Student: How does a binder hold on to a surface where greasy side chains sit among both acidic and basic ones?

Tutor: It has to cover the nonpolar parts without stranding a charge or pressing like charges together. That is the problem posed by this site on the nucleoside diphosphate kinase regulator from Erythrobacteraceae. All structures and binding changes here are computed predictions, not observations.

Student: The target sequence is: MSNADQSRPAIHLLDSEADRIADLAYMSKAKAPQAAARLIEEIDRAQIHTSDSLPDDVVTMLSEVDFIDENSGTSRSVTLVWPSEANIDEGRLSILSLVGSGLIGMQQGSSIEWPDRSDTPHILRIEKVSQPARPATEGDNSL

The starting design, a minibinder of 94 residues, is: SEILRELAEVLRALRNGEISAEEAKEKIAELAEKLAEMERRRRGGPPPPVDRFFVLMLYESMFLGIEQRKSSEEIAEQGLRFLERQAREYRRQQ

Computed backbone of the complex, before any changes:
Amino acid sequence: MSNADQSRPAIHLLDSEADRIADLAYMSKAKAPQAAARLIEEIDRAQIHTSDSLPDDVVTMLSEVDFIDENSGTSRSVTLVWPSEANIDEGRLSILSLVGSGLIGMQQGSSIEWPDRSDTPHILRIEKVSQPARPATEGDNSL
Amino acid sequence: SEILRELAEVLRALRNGEISAEEAKEKIAELAEKLAEMERRRRGGPPPPVDRFFVLMLYESMFLGIEQRKSSEEIAEQGLRFLERQAREYRRQQ
């Protein structure tokens, strides 16, 4: 159970991804224990959405995420991917990385704290979330 | 610039089989600490070609590659391409 106070909002997950993310986290407890533990904890408290109810600015698998390191002012962009698709020279960051496990389900404008051994933690703020293409027929028929 | 060169030297040593992937990972963690100290002591001036976040992304990529049993050559070549891309982007911003 997390020691964080109750002010930390639950993450948002697509129903079509939630089971696969959970399975991955449990299968990865030995190989990526820190990321797996984080994912299991957040999944247990997540709000599960259909694609129609998920806010457009929530990080999902294959989202492109622009963020800023509050400490340096440097901007970066990554695409959140499944582990087999990771390719750091193309900015494709695995969900099993510490950064990736912290980004999944977070909303634009949210911040994550990157652990730092120094006395000043790094704060990464999500500036923009760009979604991959979705079938347009479901999104166009809100009536 | 000096940190970028040192990262490349570590990755080339890994590619050439001179160090293990675990040793390379440890050396990159040491370079991240060195960069953090340099950033605390430096005031003003243009940002360096790499920052702590960049080095940590490289570190986690290597950790994941080790866990996925990628070869040392694959790990090193992916890292070297990542450094090359960063160096090119930095030069464009000059």

Where do they meet?

Tutor: Mostly along the binder's third helix, with help from the fourth and a loop. Each step edits the best design so far and is compared with it.

Student: The first step is Arg85→Glu, in the binder's fourth helix. How does it fare?

Tutor: Computed binding goes down. Arg85 only grazes the target's Asp89 and Glu90, but a glutamate would face them with a like charge. Repulsion is a reasonable guess, though the variant has no reliable pose to inspect.

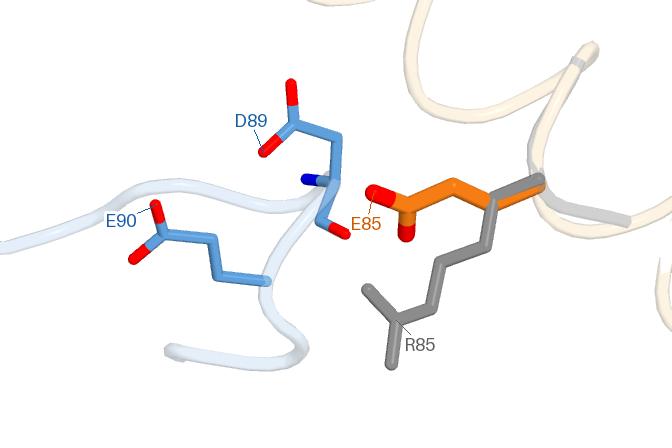
Arg85→Glu overlaid on the earlier pose near Asp89 and Glu90, with the old side chain gray, the new one orange and target residues blue. The close-ups each come from a single predicted structure, whose polar contacts are dashed; the discussion ignores those that don't recur across predictions.

Student: What about Met57→Val, in the third helix?

Tutor: Predicted affinity is far lower. Met57 rests against the target's Ile88. Valine is shorter and less suited to a helix, so it may fail to reach, but the variant cannot be placed with confidence.

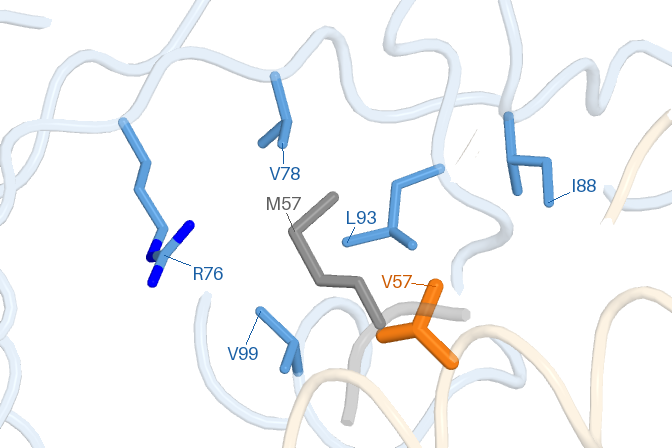
Met57→Val with target residues Arg76, Val78, Ile88, Leu93 and Val99.

Student: And Glu60→Gln + Arg85→His?

Tutor: The pair scores far below the starting design. Glu60 lies against the target's Ser97 and Leu98, and Arg85 is near its acidic residues. Both positions give up a full charge, and with no dependable pose, neither can be singled out.

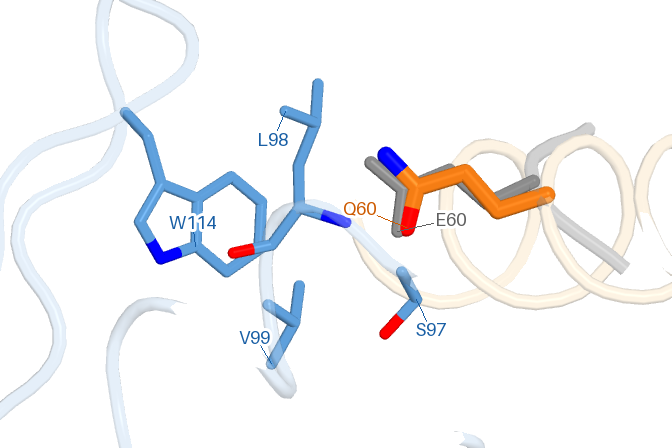
Glu60→Gln with target residues Ser97, Leu98, Val99 and Trp114.

Student: What does Leu58→Tyr do?

Tutor: It is predicted to diminish binding. Leu58, on the third helix, just brushes the target's Ile88. A bulky polar ring might crowd the interface or the binder's own fold; the docking is too uncertain to say.

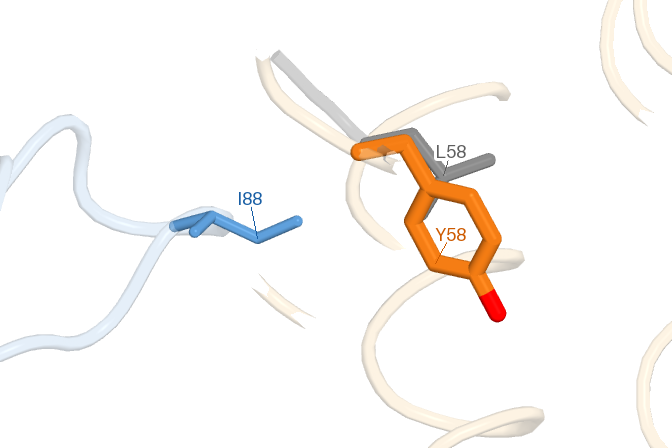
Leu58→Tyr beside the target's Ile88.

Student: How about Phe82→Gln, in the fourth helix?

Tutor: Computed binding goes down sharply, and no trustworthy pose emerges. Phe82 helps cover the target's Ile88, and a polar amide is probably a poor substitute against that hydrocarbon. The starting design remains the best design so far.

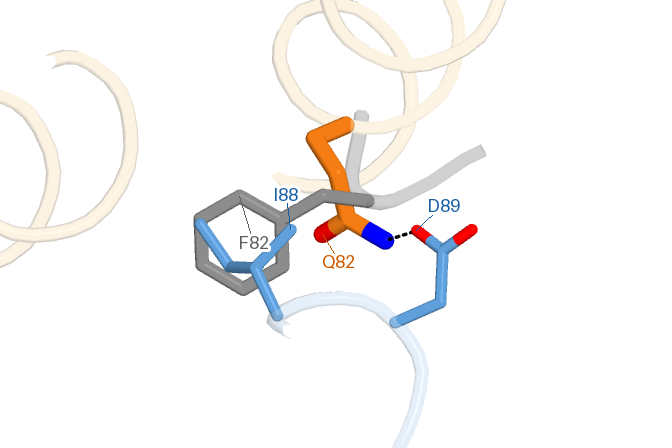
Phe82→Gln with the target's Ile88 and Asp89.

Student: Then Phe53→Leu, early in the third helix?

Tutor: This is predicted to boost binding greatly, and it is carried forward. Phe53 contacts the target's Phe67, Arg76, Val99, Trp114 and Leu124. Leucine keeps Phe67, Arg76 and Trp114, meets Asp69, and lets go of Val99 and Leu124. Those contacts alone do not explain the gain. Perhaps a smaller nonpolar side chain lets the helix seat more comfortably.

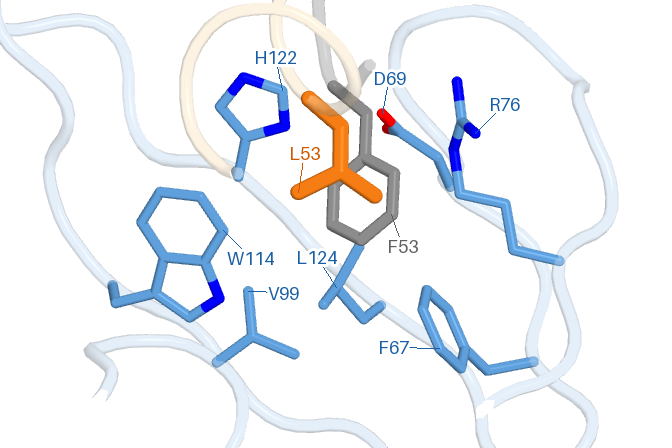
Phe53→Leu amid target residues including Phe67, Arg76, Val99 and Trp114.

Student: What happens with Arg52→Tyr + Leu53→Trp?

Tutor: Predicted affinity is lower, so Leu53 stays. Tyr52 still leans on the target's His122, but lacks arginine's salt bridge to Asp116 and hydrogen bond to Ser118. Trp53 hydrogen-bonds to Asp69 and His122 and reaches Val99 and Leu124, while leaving Phe67 and Arg76. The binder's Met57 moves from Ile88 to Leu93, and its Glu39 comes near the like-charged Asp69. The large ring may be unsettling the fit, though either edit could be responsible.

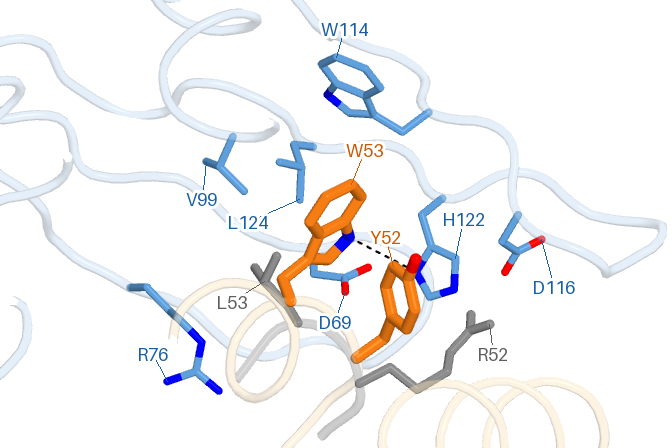
Arg52→Tyr + Leu53→Trp with target residues including Asp69, Trp114, Asp116 and His122.

Student: And Arg52→Met by itself?

Tutor: It is predicted to be harmless, with binding about level, and is not kept. Methionine gives up the links to the target's Asp116 and Ser118 and only skims His122. That suggests arginine's salt bridge brings little net benefit, perhaps because water competes for both charges.

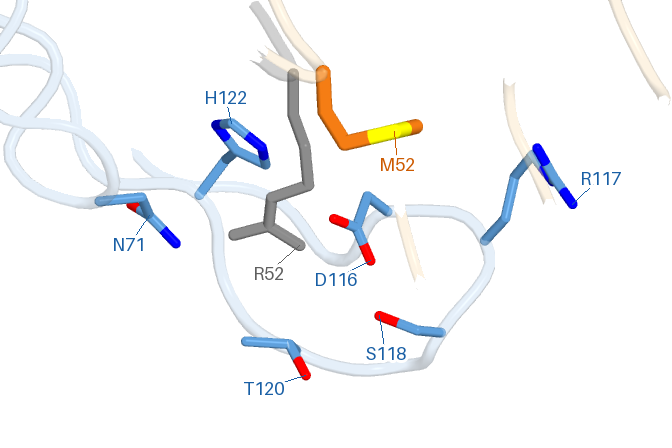
Arg52→Met near the target's Asp116, Ser118 and His122.

Student: What of Leu56→Pro + Met57→Pro?

Tutor: Together they are predicted to be very harmful, leaving no credible pose. Leu56 normally meets the target's Trp114, and Met57 its Ile88. Proline has no backbone NH for helical hydrogen bonding, so adjacent prolines probably break the third helix as well as removing those contacts.

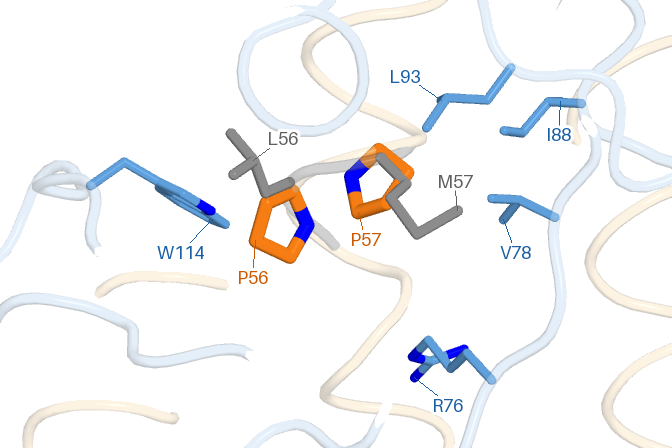
Leu56→Pro + Met57→Pro overlaid on the earlier pose, with target residues including Ile88 and Trp114.

Student: How does Arg52→Asp + Gln68→Glu turn out?

Tutor: It scores far above the best design so far, and both edits are carried forward. Asp52 loses the bonds to the target's Asp116 and Ser118, keeping only a light touch on His122. At the helix's other end, Glu68 trades glutamine's hydrogen bond to the Pro83 backbone for contact with Pro83 and Ser84. The binder's Leu64 settles against Leu96 and Ser97, and its Lys70 gains a hydrogen bond to the Ala86 backbone, while its Phe82 leaves Asp89.

Student: Which edit deserves the credit?

Tutor: Neither is isolated. Aspartate often stabilizes the start of a helix, and the new contacts suggest better seating at the far end, but both explanations are inferences.

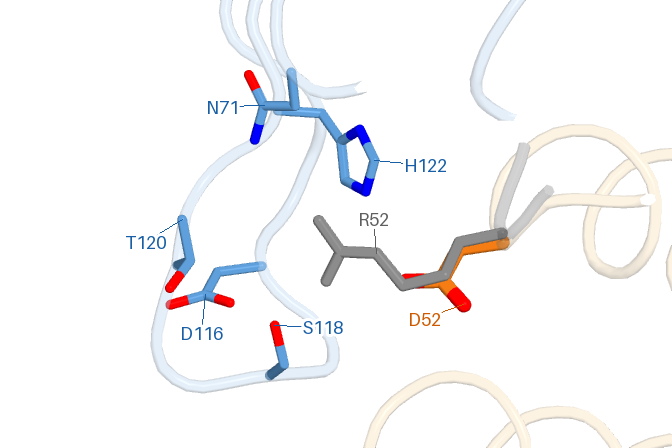
Arg52→Asp near the target's Asp116, Ser118 and His122.

Student: What about Asp52→Glu + Lys70→Arg?

Tutor: Computed binding goes down steeply. The longer Glu52 approaches the target's Asp116, a like charge. Arg70, in a binder loop, loses lysine's hydrogen bond to Ala86 and finds no lasting partner, and the binder's Leu56 slips off Leu98. Both substitutions preserve charge, so reach and shape seem to matter.

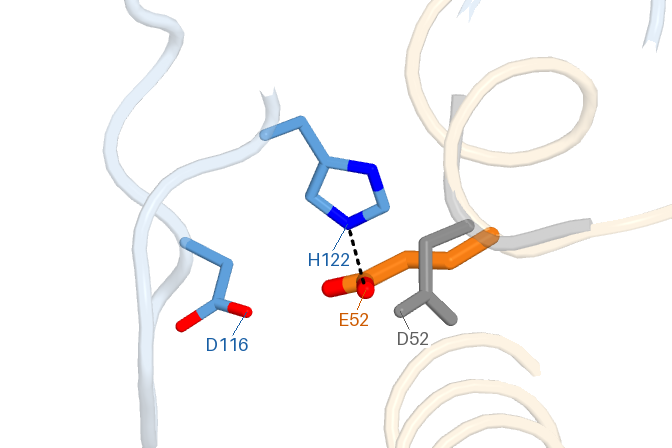
Asp52→Glu with the target's Asp116 and His122.

Student: What does Arg85→Glu do in this newer design?

Tutor: It is predicted to diminish binding severely. Here Arg85 forms a salt bridge with the target's Asp89, which glutamate cannot make. The salt bridges from binder Glu33 to target Arg117 and from binder Asp51 to target Arg76 also vanish, as does Leu53's contact with Phe67. Having a bridge to lose may explain why the cost exceeds that of the first step.

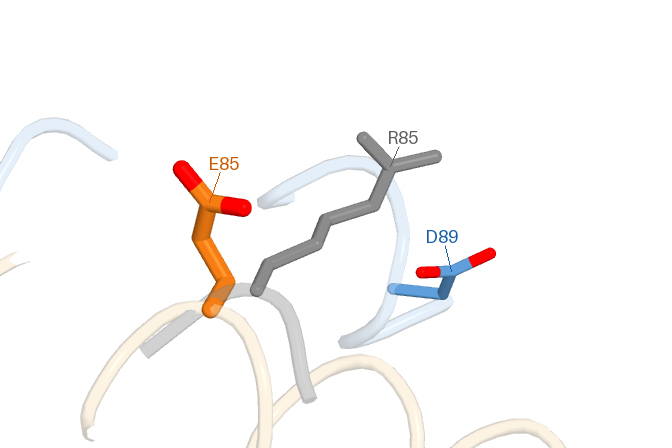
Arg85→Glu beside the target's Asp89.

Student: And Asp52→Glu + Glu67→Asn?

Tutor: Predicted affinity is much lower. Glu52 does gain a salt bridge to the target's Arg117 and a hydrogen bond to His122. But the binder's Asn67 leaves Lys31, where glutamate offered an opposite charge, and hardly reaches Ala86. The pose shifts, parting binder Leu56 from Trp114, Glu68 from Pro83 and Gln78 from Asn87. The new bonds apparently cannot make up for those losses.

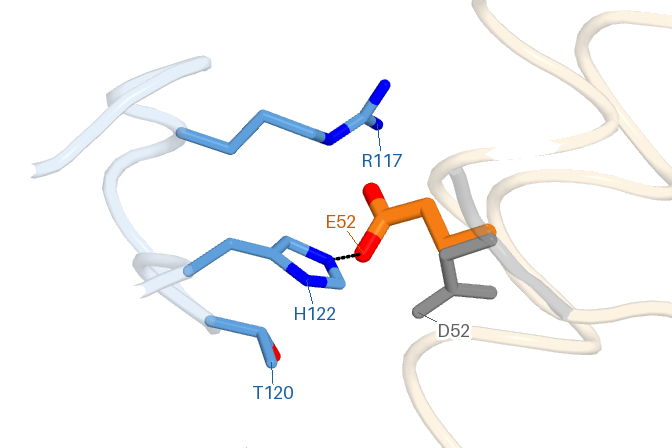
Asp52→Glu with the target's Arg117, Thr120 and His122.

Student: How about Ala21→Arg + Asp52→Glu?

Tutor: That scores below the best design so far. Position 21, in the second helix, has no persistent target contact either way, and Glu52 grazes His122 just as aspartate does. The binder's Leu53 loses the target's Phe67. Suspicion falls on Glu52, which accompanies a drop every time, but it never appears alone, and Arg21 could act through the fold.

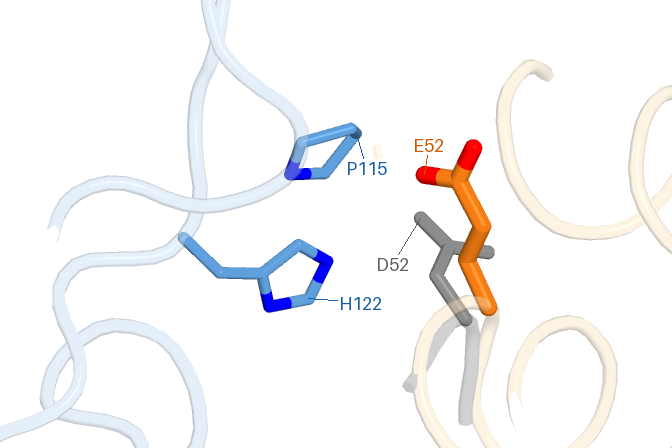
Asp52→Glu near the target's Pro115 and His122.

Student: What comes of Glu60→Val + Phe63→Leu?

Tutor: The combination is predicted to be strongly harmful, and its placement is uncertain. Besides lying along the target's Ser97 and Leu98, Glu60 hydrogen-bonds to the Leu98 backbone, which valine's side chain cannot do. Phe63 makes only glancing contact with Lys31 and Ala32, so Glu60 is the likelier loss, though that is unproven.

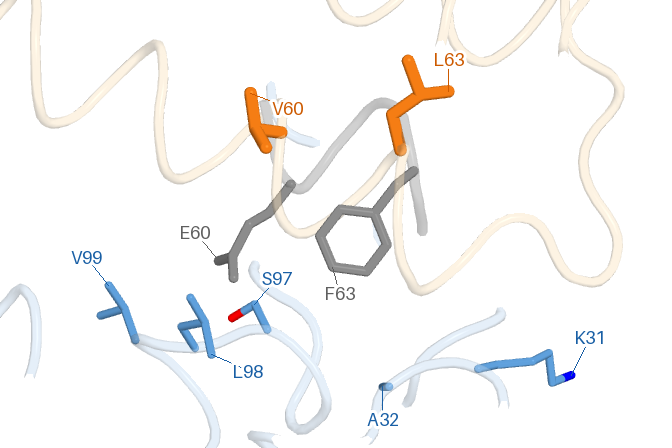
Glu60→Val + Phe63→Leu with target residues Lys31, Ala32, Ser97, Leu98 and Val99.

Student: And Asp51→Asn + Glu60→Met?

Tutor: Computed binding goes down a long way, with no convincing pose. Asp51, in the loop before the third helix, forms a salt bridge with the target's Arg76 and hydrogen bonds with Ser72 and Thr74. Asparagine would relieve the like-charge approach to Asp69 but forfeit the bridge, while methionine is a poor partner for the Leu98 backbone. Either change could account for the drop.

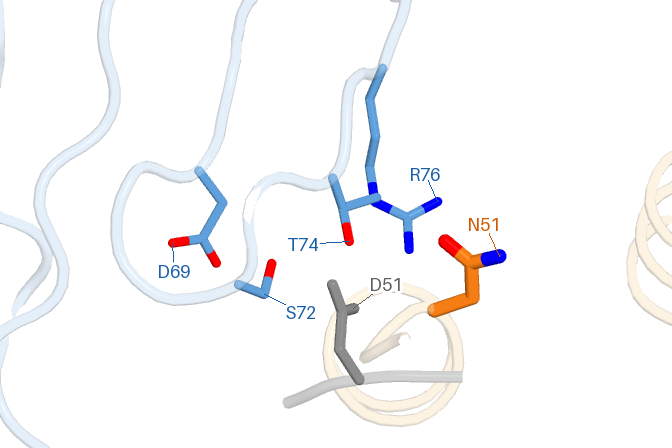
Asp51→Asn overlaid on the earlier pose, with the target's Asp69, Ser72, Thr74 and Arg76.

Student: Which design comes out best overall?

Tutor: The one carrying Arg52→Asp + Phe53→Leu + Gln68→Glu. Its predicted affinity is far higher than the starting design's, and its interface is modelled with confidence.

Its sequence is: SEILRELAEVLRALRNGEISAEEAKEKIAELAEKLAEMERRRRGGPPPPVDDLFVLMLYESMFLGIEERKSSEEIAEQGLRFLERQAREYRRQQ

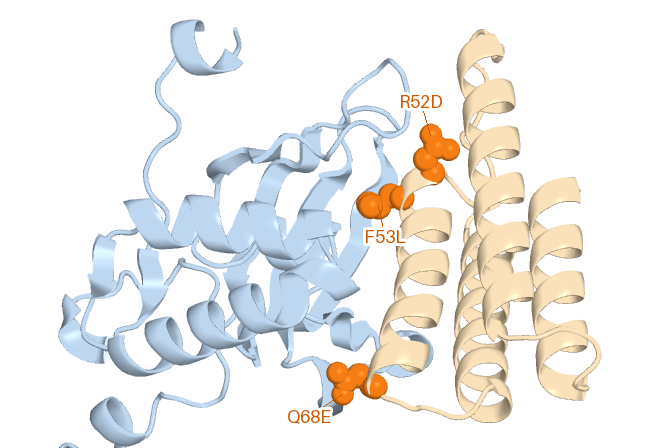
The final complex, with the target pale blue, the binder pale orange and side chains that differ from the start as orange spheres.

Student: So what does this target want from a binder?

Tutor: The predictions favor an intact third helix with a well-fitted nonpolar face. Leucine at binder position 53 suits the target's Phe67, Arg76 and Trp114 better than phenylalanine does. The binder's Leu56 covers Leu98 and Trp114, its Leu64 meets Leu96, and its Met57 and Phe82 share Ile88, where single edits argue against shortening the first or making the second polar.

Around that face, they favor matched polar partners: binder Arg81 and Arg85 for target Asp89, Asp51 for Arg76, Glu33 for Arg117, Glu67 near Lys31, and Glu60 and Lys70 for the backbone of Leu98 and Ala86. Of these, only Arg85 is edited alone, although every variant lacking Glu60 scores far below its parent. Asp52 and Glu68 are favored as a pair.

The predictions argue against an acid at 85, tyrosine at 58 and prolines within the helix, and more tentatively against tryptophan at 53 or glutamate at 52. They favor side chains that preserve the fit of the whole interface over ones that merely add a local contact.